Q: An aspartate on a helix of the Mollyvirus tail protein lies against the loops of a designed nanobody. What are the starting sequences?

A: The target, possibly a single domain of that protein, is: MLAVRLPKNLTKKVRALKKLANLNEEFVEENIKAFAEMFYDRLMLHIENQDLGWRPLSTDYLEWKRSEGKSTKIWVKDGVLQKEIKLMRITDENLWFVGIDGTATYPDSDIPVSMIAAVMEYGSPSKGIPARPLFRPSRQEVIKEIKVIIERNNQRFLAKLKKEIG

The nanobody binder starts as: QVQLQESGGGLVQPGGSLRLSCAASGRTSSYYIMSWFRQAPGKEREFVATAYRFSGLTFYADSVQGRFTVSRDNAKNTVYLQMNSLKPEDTAVYYCAISSRGYSEDDVAYWGQGTQVTVSS

Predicted complex (target, then binder):
Amino acid sequence: MLAVRLPKNLTKKVRALKKLANLNEEFVEENIKAFAEMFYDRLMLHIENQDLGWRPLSTDYLEWKRSEGKSTKIWVKDGVLQKEIKLMRITDENLWFVGIDGTATYPDSDIPVSMIAAVMEYGSPSKGIPARPLFRPSRQEVIKEIKVIIERNNQRFLAKLKKEIG
Amino acid sequence: QVQLQESGGGLVQPGGSLRLSCAASGRTSSYYIMSWFRQAPGKEREFVATAYRFSGLTFYADSVQGRFTVSRDNAKNTVYLQMNSLKPEDTAVYYCAISSRGYSEDDVAYWGQGTQVTVSS
């Protein structure tokens, strides 16, 4: 067999299903992008404003940092920690990354930046280091805030869907 | 505190363009979301557009999507609203707003004085 001719209405149904899939994919991508961008903005805001109630650095450590001309803001360290928080599109998978690449290391050492970030986020009980969470509270705030954006995008998607199917 | 100064309003013909500016001064570090709202006579103030500081994220009301463009100059703490293809229903007082959480009207910490945009033949 067989040259099989497809009916015209089957071809229209296939095109309609492709349009629906494309609209749904666009909707998902738009929301993922918005969440990632809002999350990145929230992380940077909290670092700039120091407003998450973190335990202060010790007085001695603060004086040492000032004497060396270093930032005294928590989550900045030598500037490397803050700089390694990235917002990146993973183009082949249409995904977004907000975080610290596991391969990033400090200059002149093999210490992973992600390890220092984990100690900052969760603390280290064995070393007496308190948690100074940044990522967890920022994510929770953005989850609450994005509801308005998702609702608007839902309404836009439903309007487009009605037009494509009607 | 924070002061917001709008400029660029005026009278324009339908189909025309205007560019609004809003410069923020004062203690702006905590207030990094800049937005435009508008209020037409006899109507509630409504959201128009917003720009986030760090990521460059923008949002638009459906009524202006594709016609208006918000942009931001972080070095000058200034937000712009490029308004193209203006319609009579865009006639309103346009307000600049700054906030630290979201861009709903309830999230706004400071408002500008407003600038009148009139679209009339």

Numbering is sequential along each chain, not an antibody scheme, making that aspartate Asp41. All structures and changes in binding here are predicted rather than measured. Each mutant is made from, and compared with, the best design so far.

Q: Binder Leu57, in CDR2, rests against target Glu37. Does p.Leu57Pro weaken or strengthen the predicted grip?

A: It weakens it, and the mutant has no reliable placement. Proline restricts the backbone and may bend the loop out of shape.

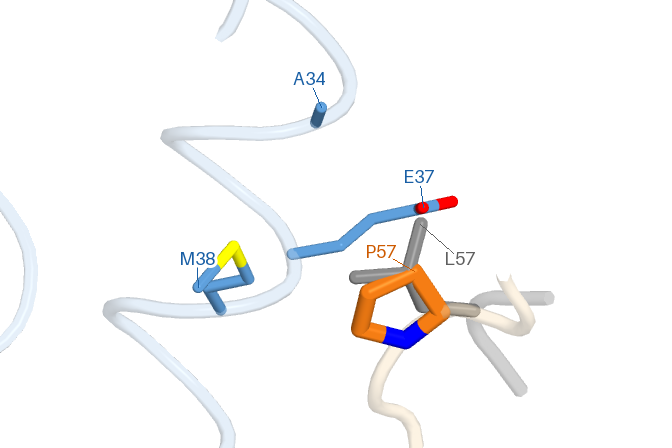
The p.Leu57Pro substitution near target Ala34, Glu37 and Met38, with the old side chain gray, the new one orange and target residues blue. Here and below, any dashes link polar atoms that lie close in one sampled model; the text goes by what most predictions agree on, which may be fewer bonds.

Q: Binder Phe54 lies against target Tyr40, Asp41, Met44 and Leu45, and Ser55 touches Glu37. Both hydrogen-bond to Asp41. Is p.Phe54Ile/p.Ser55Tyr a gain or a loss?

A: Seemingly a loss, with the modelled position uncertain. Isoleucine may cover less of the patch, or tyrosine may crowd the serine's spot; the effects cannot be separated.

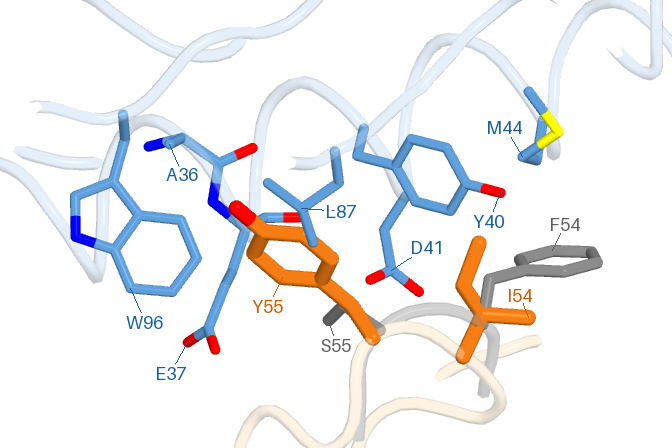
The p.Phe54Ile/p.Ser55Tyr mutant laid onto the earlier pose, near target Glu37, Tyr40, Asp41 and Met44.

Q: Binder Arg53 forms a salt bridge with target Glu48 and a backbone hydrogen bond to Asp41. Would p.Arg53Tyr/p.Phe54Met, which also replaces that phenylalanine, be a gain or a loss?

A: A predicted loss, without a dependable pose. The positive charge and the flat ring go together, so either could be responsible.

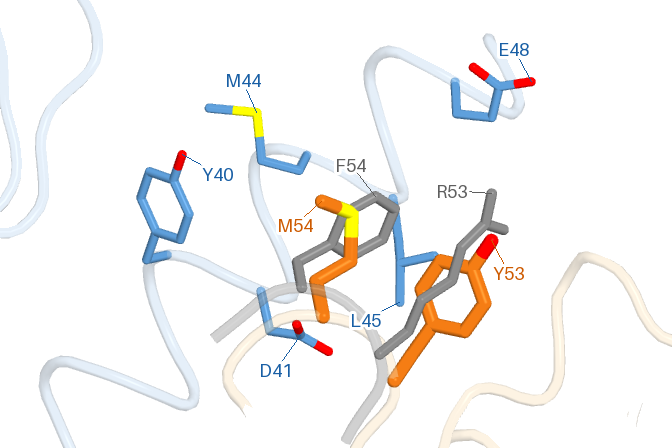
The p.Arg53Tyr/p.Phe54Met substitutions near target Asp41, Met44, Leu45 and Glu48.

Q: Binder Tyr52 sits against target Met38 and Asp41. Does p.Tyr52Phe loosen or tighten the hold?

A: It is predicted to loosen it, and the placement becomes doubtful. Only a hydroxyl is removed, and the contacts don't explain why that matters.

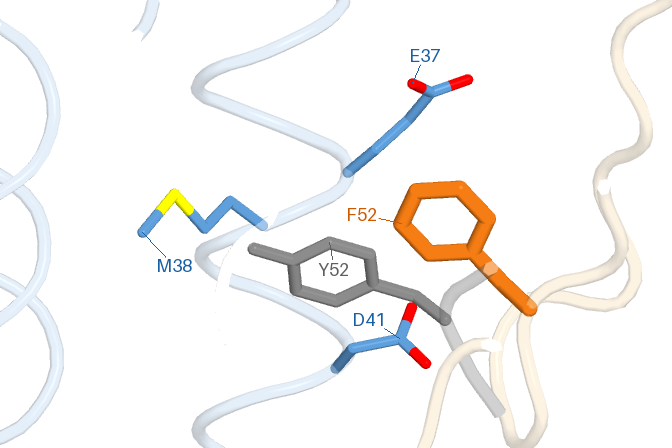
The p.Tyr52Phe substitution near target Glu37, Met38 and Asp41.

Q: Binder Ser30, in CDR1, grazes target Leu45 and Asn49. Is p.Ser30Arg a gain or a loss?

A: Seemingly neither; the prediction is a wash, and Ser30 stays. Arginine grazes the same residues, suggesting an edge position with room to spare.

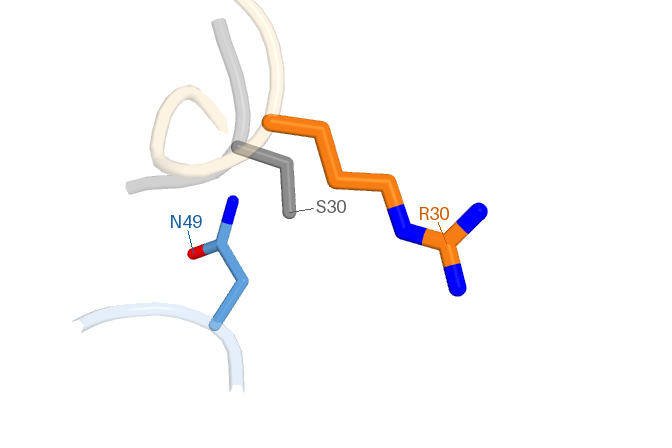
The p.Ser30Arg substitution near target Asn49.

Q: Would p.Tyr52Asp, replacing the binder's ring beside target Met38 and Asp41, be a gain or a loss?

A: A computed loss, with no trustworthy pose. Aspartate gives up the ring and may repel Asp41. Since phenylalanine also falls short, the whole tyrosine seems to matter.

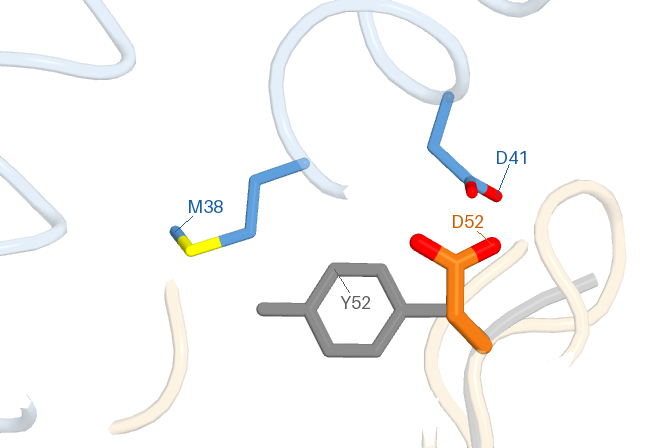
The p.Tyr52Asp mutant laid onto the earlier pose, near target Met38 and Asp41.

Q: Binder Tyr103, in CDR3, leans on target Ile149. Does p.Tyr103Phe weaken or strengthen the grip?

A: It strengthens the predicted grip and is carried forward. Phenylalanine keeps the same contact, and a ring without a polar hydroxyl probably suits that nonpolar neighbor better.

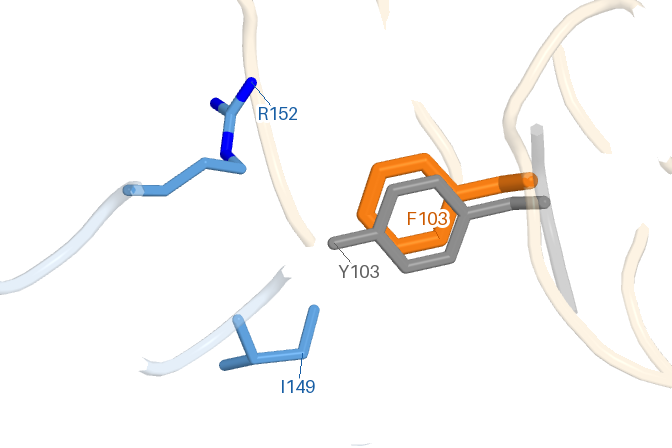
The p.Tyr103Phe substitution near target Ile149 and Arg152.

Q: Binder Tyr32, in CDR1, contacts target Asp41 and Leu45 and hydrogen-bonds to Arg42. Is p.Tyr32Ile a gain or a loss?

A: Seemingly a large gain in predicted binding, so it joins Phe103 in the best design so far. Isoleucine touches only Leu45, while binder Ser100 gains a hydrogen bond to Arg42. A smaller side chain may let the loops settle better.

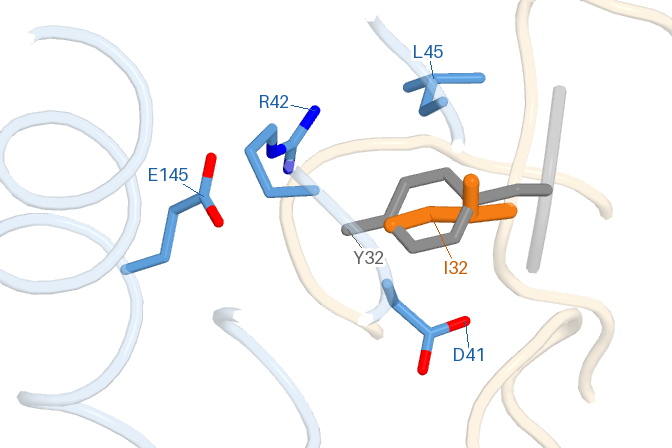
The p.Tyr32Ile substitution near target Asp41, Arg42, Leu45 and Glu145.

Q: Binder Phe59 also rests on target Ile149. Would p.Phe59Tyr be a gain or a loss?

A: A large predicted loss. The ring leaves Ile149 for target Arg152 and Arg156 and hydrogen-bonds to Asn153. Binder Tyr60 gains a backbone bond to Arg156, but Ser100 loses its bond to Arg42. The new polar contacts apparently fail to repay the lost nonpolar packing.

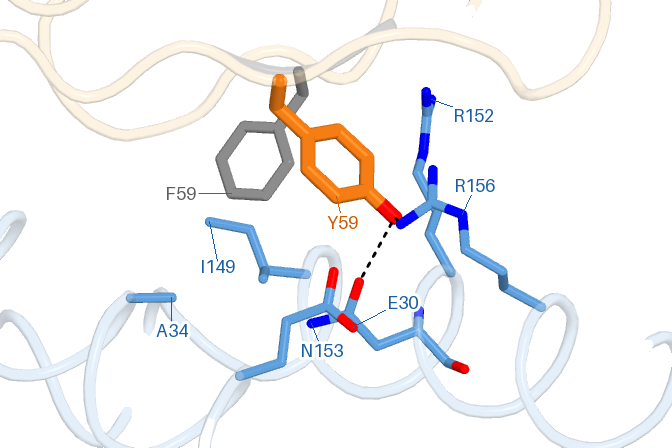
The p.Phe59Tyr substitution near target Ile149, Arg152, Asn153 and Arg156.

Q: Binder Tyr31 only brushes target Leu45. Does p.Tyr31Met weaken or strengthen binding?

A: It weakens it sharply in the prediction. Methionine makes no lasting target contact, and the Ser100 bond to Arg42 disappears. So faint an original contact hardly explains this; perhaps the ring supports the binder's own loops.

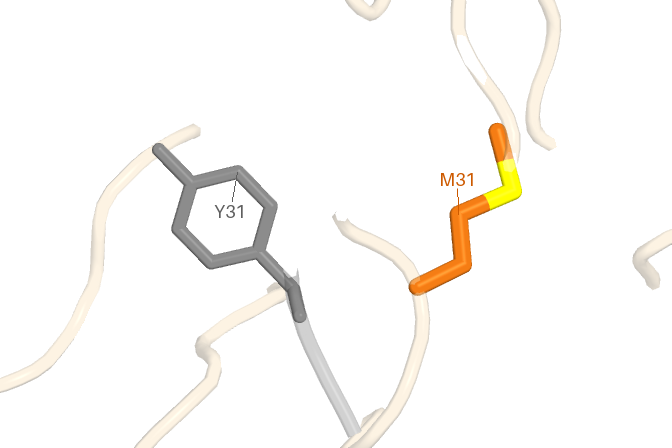
The p.Tyr31Met substitution, with no target residue close enough to draw.

Q: Is p.Arg53Tyr alone, at the binder residue that reaches target Glu48 and Asp41, a gain or a loss?

A: Seemingly a heavy loss, as modelled. Tyrosine forms no salt bridge and scarcely meets Asp41. Binder Leu57 and Arg101 gain contacts with target Met38 and Arg42, but Ser29, Tyr52 and Tyr60 lose theirs with target Asn49, Met38 and Arg152. The charge pair probably helps align the whole interface.

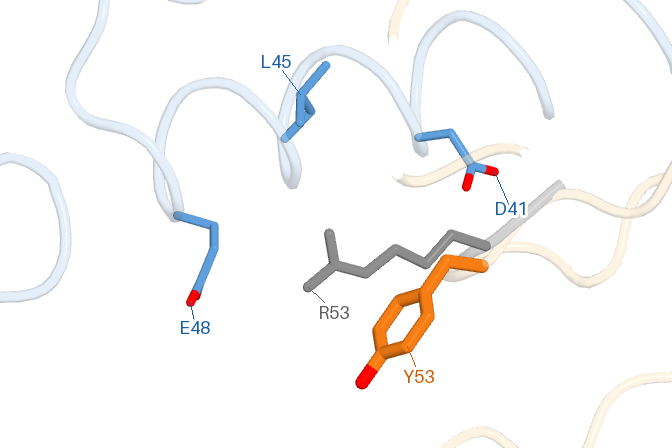
The p.Arg53Tyr substitution near target Asp41, Leu45 and Glu48.

Q: Binder Ser29 hydrogen-bonds to target Asn49 through backbone and side chain. Would p.Ser29Pro be a gain or a loss?

A: Neither one, by prediction, so Ser29 stays. Proline loses touch with Asn49, as do binder Ser100's bond with target Arg42 and Arg101's packing with Glu145, while Leu57 reaches Met38. The bonds at the rim may be worth little, since water can replace them.

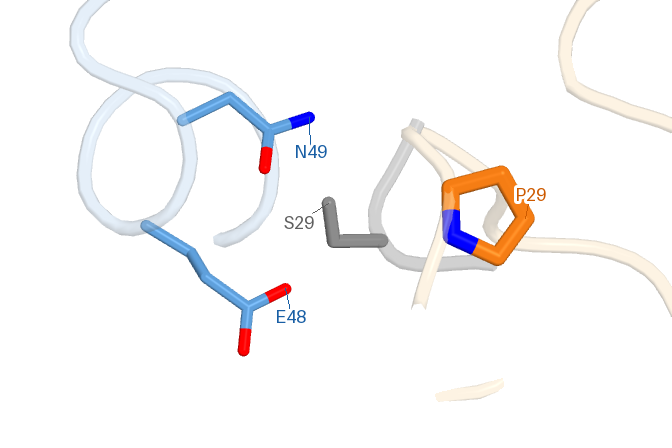
The p.Ser29Pro substitution near target Glu48 and Asn49.

Q: Binder Ser30 skims target Leu45 and Asn49, and Phe59 lies on Ile149. Does p.Ser30Lys/p.Phe59Tyr loosen or tighten the hold?

A: It greatly loosens the predicted hold. Lysine skims the same residues, while tyrosine moves to target Arg152 and hydrogen-bonds to Arg156. Binder Tyr60 and Ser100 lose bonds to Arg152 and Arg42. Tyrosine is the likely cause, since it does similar harm alone.

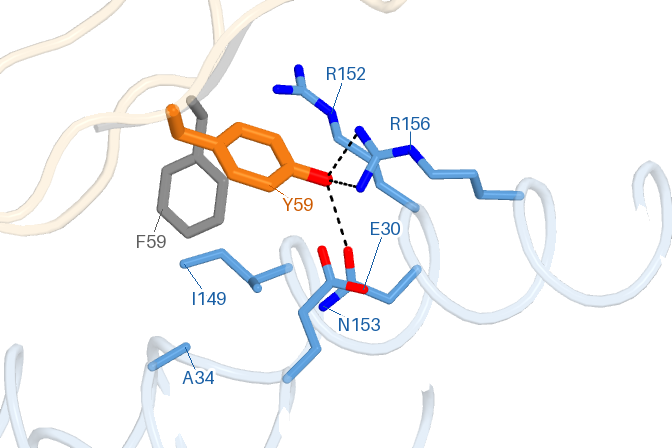
The p.Phe59Tyr substitution in this mutant, near target Ile149, Arg152, Asn153 and Arg156.

Q: Binder Arg53 pairs with target Glu48, and Phe54 covers the patch around Met44. Is p.Arg53Met/p.Phe54Gln a gain or a loss?

A: Seemingly a severe loss, with no convincing modelled pose. Methionine cannot form the salt bridge, and polar glutamine is probably a poor match for the patch, though their shares are unknown.

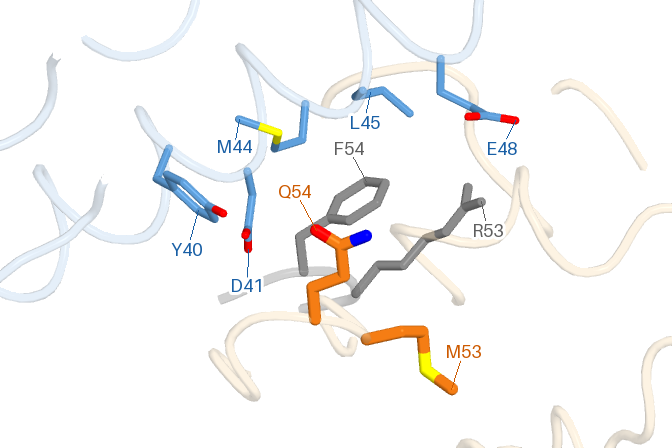
The p.Arg53Met/p.Phe54Gln substitutions near target Tyr40, Asp41, Met44, Leu45 and Glu48.

Q: Binder Ser30 and Tyr31 lightly touch target Leu45, and Ser30 also Asn49. Would p.Ser30Ala/p.Tyr31Asn be a gain or a loss?

A: A large computed loss. Neither new residue keeps a stable target contact, and binder Ser100 loses its bond to Arg42 and Arg101 its packing on Glu145. The earlier methionine result casts suspicion on removing Tyr31, but alanine is untested alone.

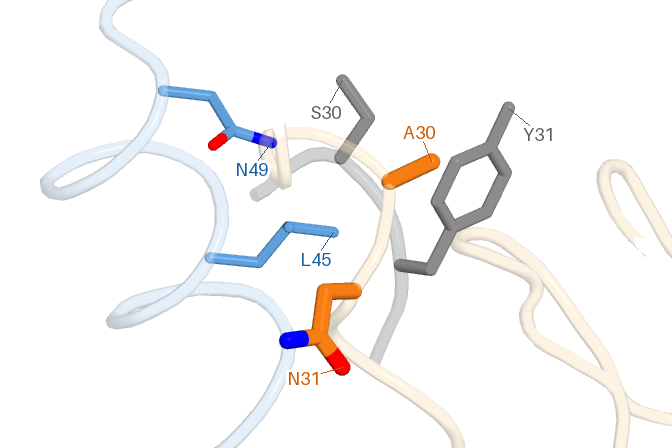
The p.Ser30Ala/p.Tyr31Asn substitutions near target Leu45 and Asn49.

Q: Binder Ser55 nestles against target Glu37 and bonds to Asp41 through backbone and hydroxyl. Does p.Ser55Lys weaken or strengthen the grip?

A: It weakens the predicted grip greatly, leaving the placement unresolved. A positive charge looks attractive beside two acids, but the spot probably needs something small, which also fits the earlier mutant with tyrosine there.

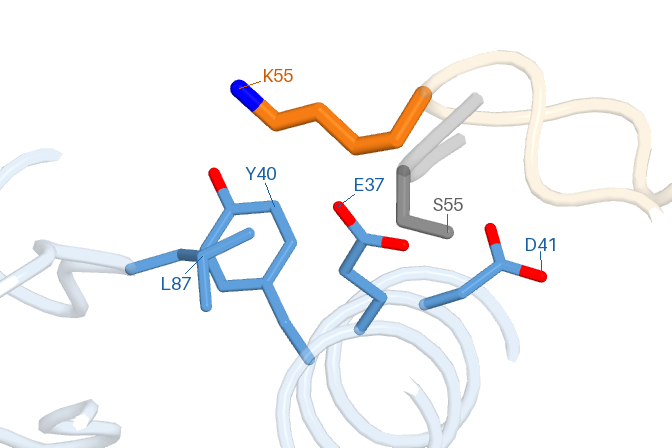
The p.Ser55Lys substitution near target Glu37, Tyr40, Asp41 and Leu87.

Q: Binder Ile32 rests on target Leu45, with Ser30 just reaching Leu45 and Asn49. Is p.Ser30Lys/p.Ile32Asn a gain or a loss?

A: Seemingly a gain in predicted binding, and both substitutions are kept. Asparagine touches Leu45 and Asp41 and hydrogen-bonds to the latter, while lysine stays at the fringe. Binder Ser55 trades its side-chain bond to Asp41 for one to Glu37's backbone, and Leu57 reaches Met38. Ser100's side-chain bond to Arg42 and Arg101's packing on Glu145 are lost. A compact partner for Asp41 is a plausible reason, but neither substitution is tested alone.

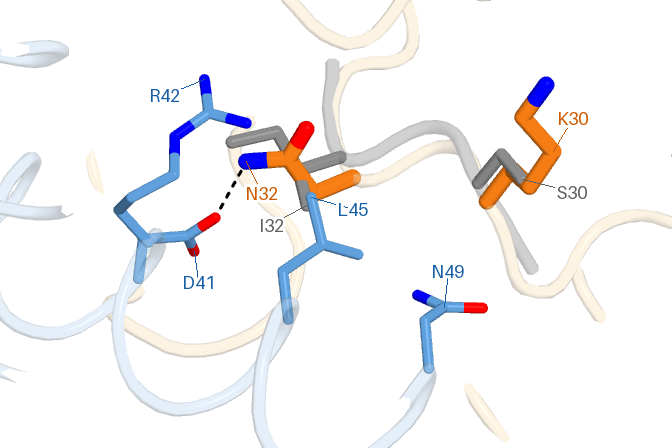
The p.Ser30Lys/p.Ile32Asn substitutions near target Asp41, Arg42, Leu45 and Asn49.

Q: Which design is best overall?

A: The one carrying p.Ser30Lys/p.Tyr32Asn/p.Tyr103Phe, predicted to bind far better than the start, with a confidently modelled interface. Its sequence is: QVQLQESGGGLVQPGGSLRLSCAASGRTSKYNIMSWFRQAPGKEREFVATAYRFSGLTFYADSVQGRFTVSRDNAKNTVYLQMNSLKPEDTAVYYCAISSRGFSEDDVAYWGQGTQVTVSS

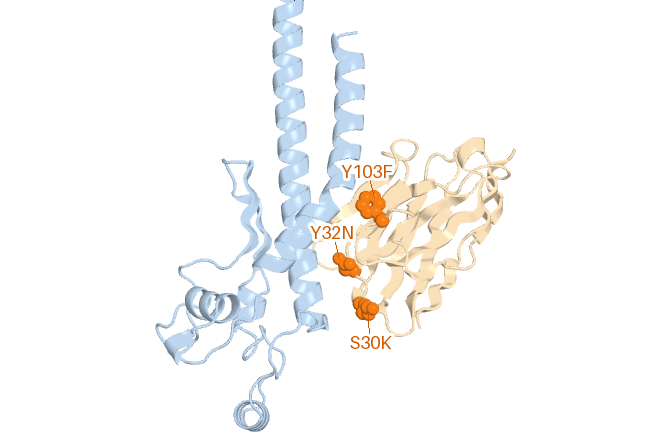
The whole final complex, target pale blue and binder pale orange, with side chains that differ from the start as orange spheres.

Q: What does this target want from a binder?

A: The predictions favor an intact CDR2 around target Asp41: binder Tyr52 against Met38, positive Arg53 paired with Glu48, aromatic Phe54 over Tyr40, Met44 and Leu45, and small Ser55 and nonpolar Leu57 beside Glu37. Phe54 is only ever changed alongside a neighbor, so its case is less direct.

They also favor phenylalanine over tyrosine at binder positions 59 and 103, both against target Ile149. Binder position 32 does better with something smaller than tyrosine, and the best design has asparagine there, bonded to Asp41. Binder Asp62 and Arg101 add salt bridges to target Arg156 and to Glu141 and Glu145, though neither is tested.

Binder positions 29 and 30 appear tolerant. The predictions argue against replacing Tyr31 or Tyr52, removing the charge at 53, adding bulk at 55, putting proline at 57, or trading the packing on target Ile149 for extra hydrogen bonds.